The starting design was a 119-residue nanobody that the model could not place with confidence anywhere on its target, a type II toxin-antitoxin system death-on-curing family toxin from a Candidatus Aenigmatarchaeota archaeon. All structures and binding outcomes here were computed, and none has been checked by experiment.

Target sequence: MKIEYPSVDDIINANKKAVELLRATKAEKHEILAPKYKIEEIIEKAKGCEGSIKKKAAFLLVEINRKHLFASANKRTSFLVSADFLLANEGKIPLKRKEDVKFLIEIREGKRDLEEVIRWLDG

Starting nanobody: QVQLQESGGGLVQSGGSLRLSCAASRNGFRLVWVGWYRQAPGNQRELVASIFFDGETAYVDSVKGRFTISRDIAENTVYLQMNSLNPEDTAVYYCKGVRMRFGTVDEYWGKGTQVTVSS

Predicted structure:
């Protein structure tokens, strides 16, 4: 069975939904800042990344978290895309508590390496 | 297929508390977002509280400080703890779940549970 990867539109739609689901409490907008080929590059690198499904999910999470693809909700988008990748390829998604949002901020700040992200996605 | 079932509604005195539960019919509770809505007679269904799968929660102003949404990962259930209830909270409460899968968005609604707050 081949690994299922997100399309460019899947990543864009994840940001749109991440913004829409919290619109009642957040002043955010769905706006794409990066050209589509930048999003395509992230997907192609994930395809070329050797390793486990979790390593590929961590790569997607880190790249989308850090690359400022969207005006807002980049952290939530990164988690959503990585979780969808895990669901599609392993049948499970991580559930995190509110306090675990700090981990996503630390990824953005460069304080977490890929192995830490892999373990965080595992549980 | 995912079906959502609410429970925990009922009749309660003003100032009282209730805890609503939202459970999936099977092990399909792997939803990226769960929200509680309510609908009073003659009104539109309105969002009350939500929880995103990264743990982030959100509340409308009218329930902040009184309602708490939470998730029990072990039981795969989402709860709405409703404290300091008043008659204006009387409504049918619905849970809504959202599942995303690469560009596909599926939304699921429960059938609702009645909450009635008496003076």
């Amino acid at each position: 069975m081949k690994i299922e990867y997100p399309s460019v539109d899947d990543i864009i739609n994840a940001n749109k939904k991440a913004v829409e689901l919290l619109r009642a409490t957040k002043a955010e907008k769905h706006e794409i800042l990066a050209p589509k080929y930048k999003i395509e590059e992230i997907i192609e690198k994930a395809k070329g990344c050797e390793g486990s499904i979790k390593k590929k999910a961590a790569f997607l999470l880190v790249e989308i978290n850090r690359k400022h693809l969207f005006a807002s909700a980049n952290k939530r988008t990164s988690f959503l895309v990585s979780a969808d990748f895990l669901l599609a390829n392993e049948g499970k998604i991580p559930l995190k508590r509110k306090e675990d949002v700090k981990f996503l901020i630390e990824i953005r700040e460069g304080k977490r390496d890929l192995e830490e992200v892999i373990r965080w996605l595992d549980g | 297929q995912v079906q959502l079932q609410e429970s925990g509604g009922g009749l309660v005195q003003s100032g009282g508390s209730l805890r609503l539960s939202c459970a999936a019919s099977r092990n399909g509770f792997r939803l990226v977002w769960v929200g509680w809505y309510r609908q009073a007679p003659g009104n539109q269904r309105e969002l009350v509280a939500s929880i995103f799968f990264d743990g982030e929660t959100a509340y409308v102003d009218s329930v902040k400080g009184r309602f708490t949404i939470s998730r029990d990962i072990a039981e795969n259930t989402v709860y709405l703890q409703m404290n300091s209830l008043n008659p204006e909270d009387t409504a049918v409460y619905y849970c809504k779940g959202v599942r995303m899968r690469f560009g596909t968005v599926d939304e699921y609604w429960g059938k609702g549970t009645q909450v009635t707050v008496s003076s």

Residues are numbered sequentially along each chain, not by an antibody scheme. Every edit was made in the binder, and each candidate was built on and compared with the baseline, the best design up to that point.

## Candidate 1: A58D/V105T

A58D/V105T was predicted to strengthen binding and became the baseline. The nanobody now had a defined pose, with D58 in CDR2 forming a salt bridge to target R23 and T105 in CDR3 resting against target K17. Both edits put polar groups near basic side chains, a plausible benefit, but their contributions could not be separated.

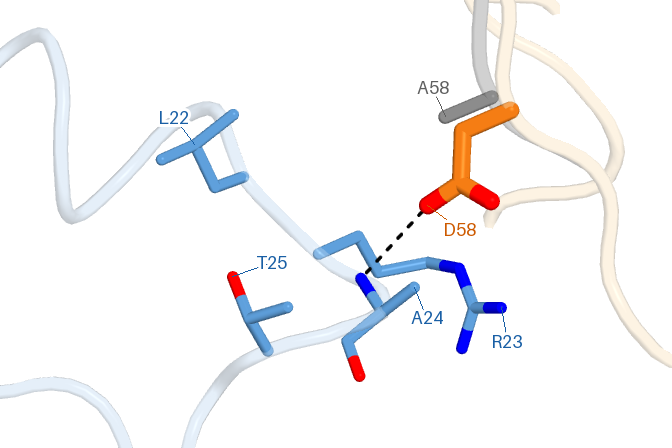
A58D beside target L22, R23, A24 and T25, with the old side chain gray, the new one orange and target residues blue. Each close-up shows one of several predicted models, with close polar atoms joined by dashes; the discussion ignores those that don't recur across predictions.

## Candidate 2: F53P

F53P, in CDR2, was predicted to be advantageous and was carried forward. Phenylalanine had lain against target F79, L80, A83 and I93. Proline kept the F79 and L80 contacts and the backbone-to-backbone hydrogen bond with target K96, while binder D58 switched its salt bridge from target R23 to R76. Proline restricts the backbone, so a better-held loop may have outweighed the lost packing.

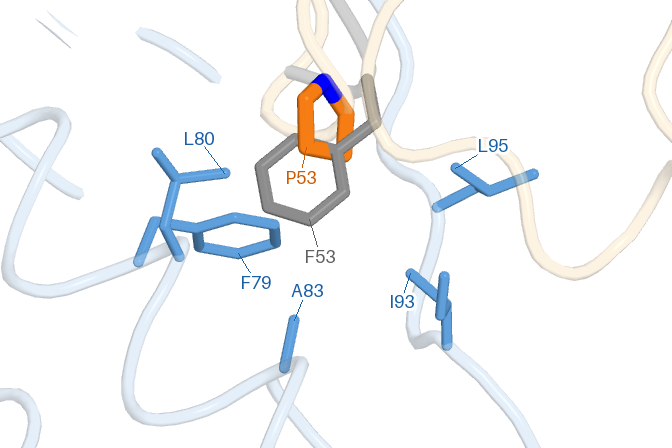
F53P near target F79, L80, A83 and I93.

## Candidate 3: L31E

L31E, in CDR1, was predicted to be tolerated, with no clear gain, and was not kept. Leucine had only grazed target I93 and L95, whereas glutamate packed against L87 and I93. Binder R101 gained a salt bridge to target E4 and contact with A88, but binder F102 lost target F85. These changes may have offset one another.

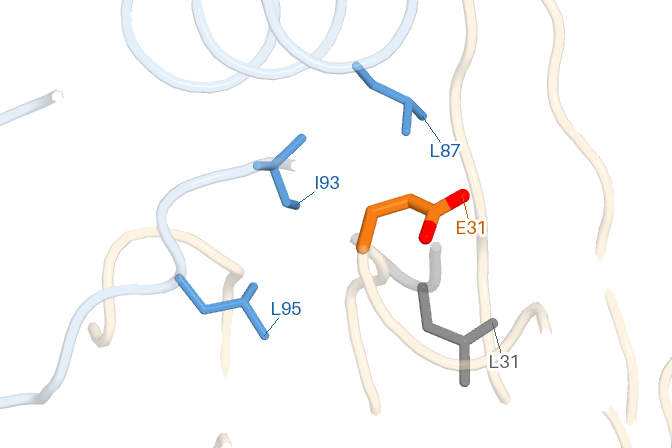
L31E with target L87, I93 and L95.

## Candidate 4: P53F/D54N

P53F/D54N made the nanobody less likely to bind, by the model, and the baseline stood. The restored phenylalanine regained target A83 and I93, but the backbone hydrogen bond to K96 was missing. Binder D54 had touched target F79 and L104, and asparagine kept only F79. The result agreed with the earlier preference for proline, although D54N may have shared the cost.

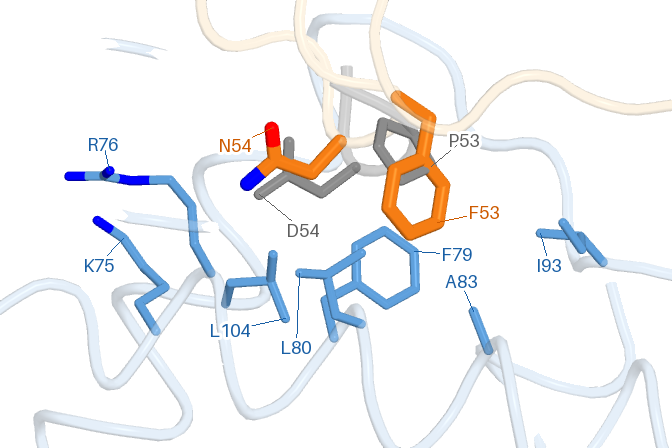
P53F/D54N among target F79, L80, A83, I93 and L104.

## Candidate 5: W33Y/T105I

W33Y/T105I was predicted to weaken binding and was dropped. Each position kept its partner: residue 33 in CDR1 stayed on target L21, and residue 105 on target K17. Elsewhere, binder D58 lost its salt bridge to target R76 and binder M100 left K17, while the backbone of binder G103 gained a hydrogen bond to target D10. The cost may therefore have been indirect, and it could not be assigned to either edit.

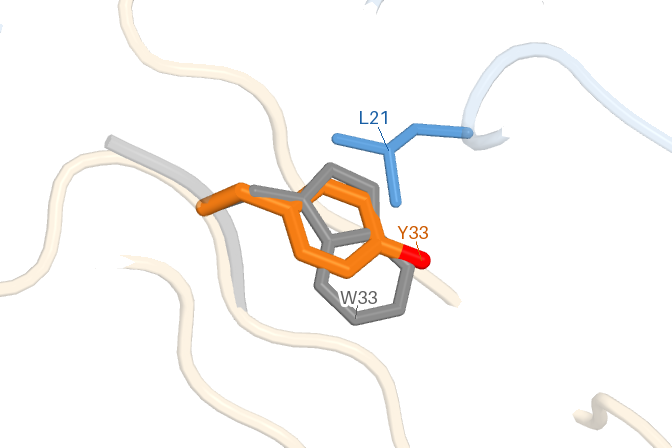
W33Y against target L21.

## Candidate 6: F29S/T104D

Predicted binding was essentially unchanged by F29S/T104D, so the baseline remained. In CDR1, F29 had brushed target G91 and I93, and serine still brushed I93. Position 104 in CDR3 had no lasting target contact as either threonine or aspartate. Such marginal positions probably had little to gain or lose.

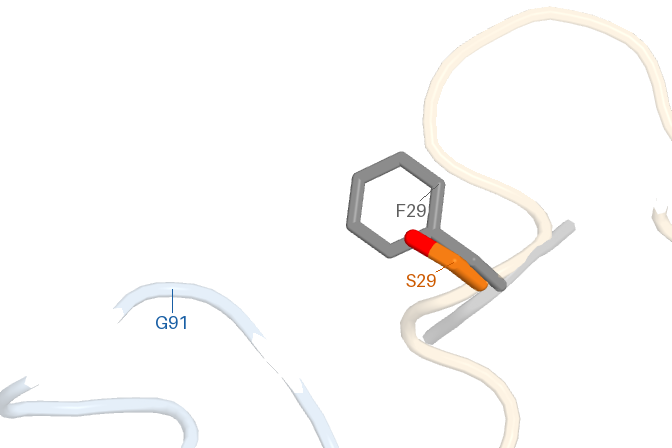
F29S near target G91.

## Candidate 7: G55Y

G55Y, in CDR2, was predicted to be damaging and was not adopted. Glycine had made only glancing contact with target K96, R97, K98 and V101, while tyrosine packed against K96 and R97. The added packing did not explain the loss. One possibility is that this loop needed backbone angles that glycine adopts more easily than other residues.

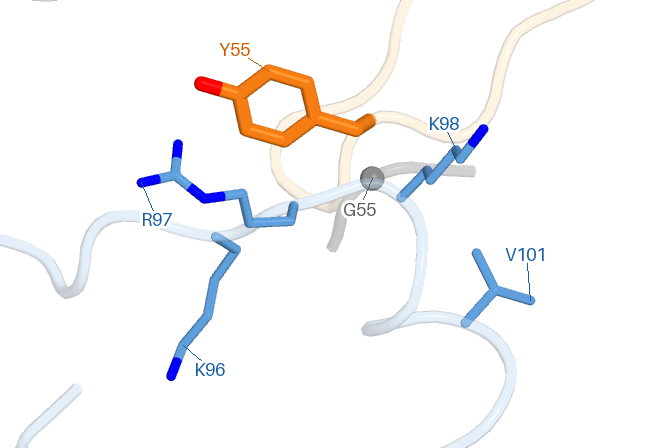
G55Y beside target K96, R97, K98 and V101.

## Candidate 8: F52V

With F52V the nanobody was far less likely to bind, by the model, and F52 was retained. Its ring, in CDR2, had packed against target L21 and R76; with valine, no reliable pose remained. An aromatic ring offers a broad face to both leucine and arginine, and the short, branched valine probably could not span that space.

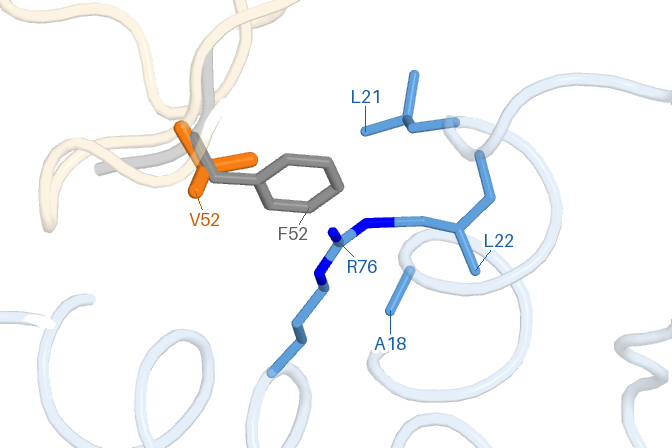
F52V laid onto the earlier design's pose, with target A18, L21, L22 and R76.

## Candidate 9: G55T/G103D

G55T/G103D was predicted to weaken binding severely and was discarded. G55 had skimmed the target around K96, and G103 in CDR3 had lightly touched target D10 and N13. After the edits, the model could not settle on a pose. Threonine may have strained CDR2, or aspartate may have been repelled by target D10, but the pair did not distinguish these causes.

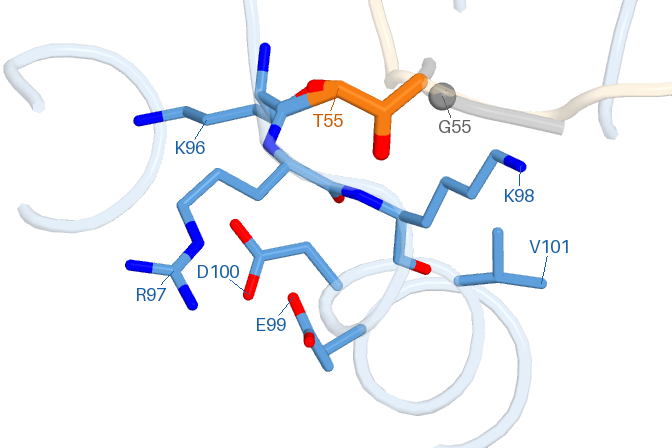
G55T alongside target residues K96 to V101.

## Candidate 10: E56K/F102E

E56K/F102E was predicted to be highly damaging, and neither edit was kept. E56 in CDR2 had formed salt bridges with target K75 and R76. F102 in CDR3 had nestled among target E4, Y5, P6, D10, D84, F85 and A88, with its backbone hydrogen-bonded to D84. The candidate had no dependable pose. Either edit could have caused repulsion, since lysine would face basic residues and glutamate would replace an aromatic ring among acidic ones.

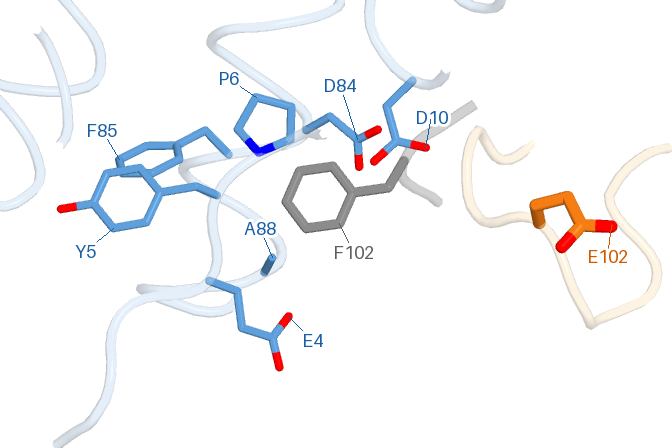
F102E laid onto the earlier design's pose, with target E4, Y5, P6, D10, D84, F85 and A88.

## Candidate 11: R30K/D54P

R30K/D54P was predicted to be neutral and left the baseline in place. The pose shifted, and position 30 in CDR1 exchanged target L87 for L95. Proline at 54 kept target F79 and L104 and added K96, V101 and W120. Binder D58 gained a hydrogen bond to the target A24 backbone, but the salt bridges from binder E56 to target K75 and from D58 to target R76 disappeared. Wider packing seemed to be balanced by lost charge pairing.

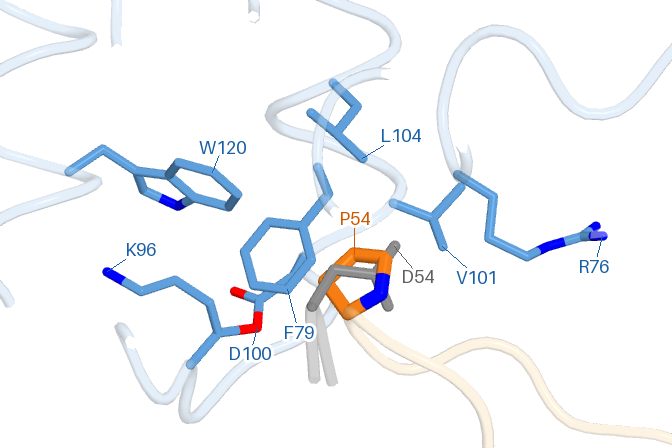
D54P among target F79, K96, V101, L104 and W120.

## Candidate 12: G55D/G103Y

By the model, G55D/G103Y was much less likely to bind, and it was set aside. Both glycines had sat close to the target, G55 near K96 and G103 near D10, and the edited nanobody could not be placed with confidence. Aspartate might have complemented the basic target stretch from K96 to K98, yet this pair fared like G55T/G103D. That suggested a need for space or backbone freedom at one or both positions.

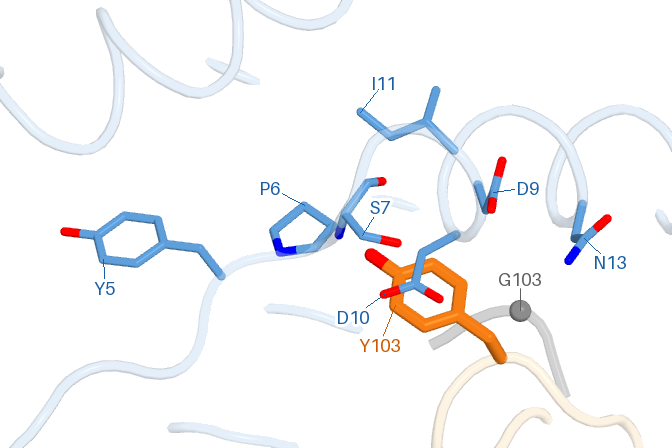
G103Y laid onto the earlier design's pose, with target P6, D9, D10 and N13.

## Candidate 13: M100S

M100S, in CDR3, was predicted to strengthen binding greatly and became the baseline. Methionine had packed against target K17 and L80; serine stayed against K17 and hydrogen-bonded to it. The pose shifted, bringing binder V32 onto target I93 and L95 and binder W33 onto K17. Binder F52 and D58 lost target R76, and binder D54 lost target L104. The small polar side chain probably let the nanobody reseat while giving the lysine a hydrogen-bond partner.

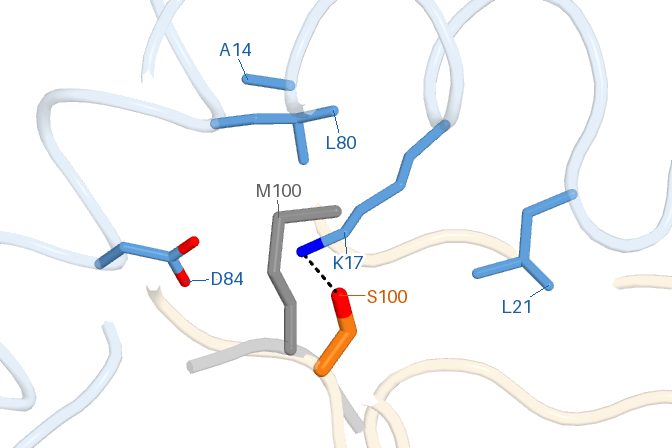
M100S with target A14, K17, L21, L80 and D84.

## Candidate 14: R101G/D106T

The CDR3 pair R101G/D106T was predicted to be advantageous, and both edits joined the baseline. R101 had packed against target L87 and made a backbone hydrogen bond to K17, whereas glycine only grazed target K17 and D84. Position 106 had no consistent contact before or after, and binder S100 lost its packing on K17. The contacts did not account for the gain, and neither edit was tested alone.

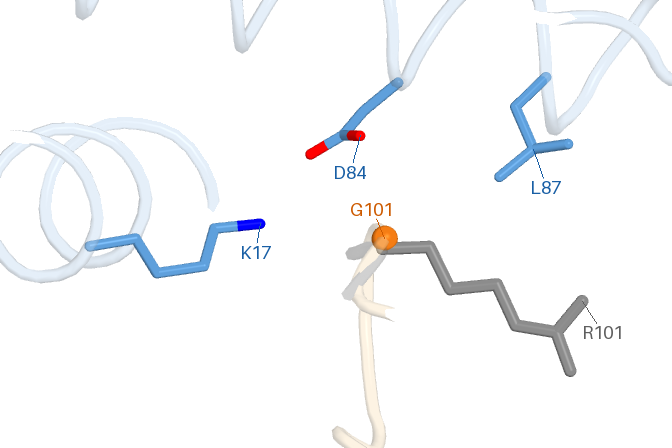
R101G near target K17, D84 and L87.

## Candidate 15: F52L/S100G

F52L/S100G was predicted to weaken binding and was not carried forward. F52 had by now rested on target L22 and R23, while leucine touched R76 instead. Glycine gave up the serine's hydrogen bond to target K17 and merely brushed D84, L87 and I93. Binder V98 also lost target L22, although binder G101 gained a backbone hydrogen bond to target D84 and binder F102 reached target A88. Losing the ring, the hydroxyl or both could have caused the decline.

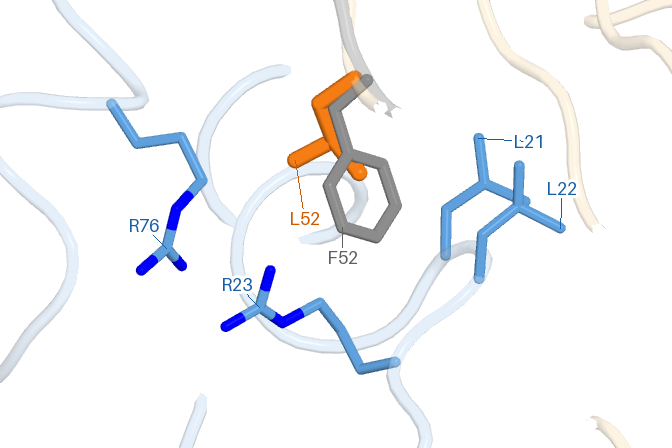
F52L beside target L21, L22, R23 and R76.

## The resulting design

Candidate 14 was the best overall, carrying F53P/A58D/M100S/R101G/V105T/D106T. It had a confidently modelled interface and was far more likely to bind than the starting design, by the model.

Final nanobody: QVQLQESGGGLVQSGGSLRLSCAASRNGFRLVWVGWYRQAPGNQRELVASIFPDGETDYVDSVKGRFTISRDIAENTVYLQMNSLNPEDTAVYYCKGVRSGFGTTTEYWGKGTQVTVSS

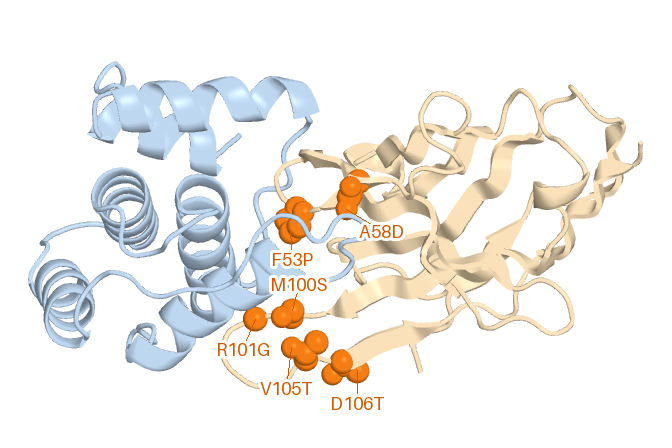
The whole final complex, with the target pale blue, the binder pale orange and the side chains that differ from the start as orange spheres.

## What the predictions favored

The predictions favored nonpolar cover over several target patches. Target L21 and L22 were covered between them by binder W33, Y37, L47, F52 and V98, and target I93 and L95 by binder V32, with R71 and I73 also on L95. Binder P53 and D54 met target L80 and F79, while binder F102 lay among target P6, D10, D84 and F85. Single edits supported phenylalanine over valine at 52 and proline over phenylalanine at 53; many of the other contacts were never tested.

Around these patches, the model favored polar partners for the target's basic residues and exposed backbone. Serine at binder position 100, hydrogen-bonded to target K17, gave the largest predicted step forward. Acidic binder E56 paired with target R23 and R76, binder D58 hydrogen-bonded to target A24 and T25, and the backbones of binder P53 and G55 bonded to that of target K96.

The predictions argued against shrinking binder F52 or replacing G55. On the less certain evidence of paired edits, they also argued against a side chain at 103, a positive charge at 56 and a negative charge in place of the ring at 102.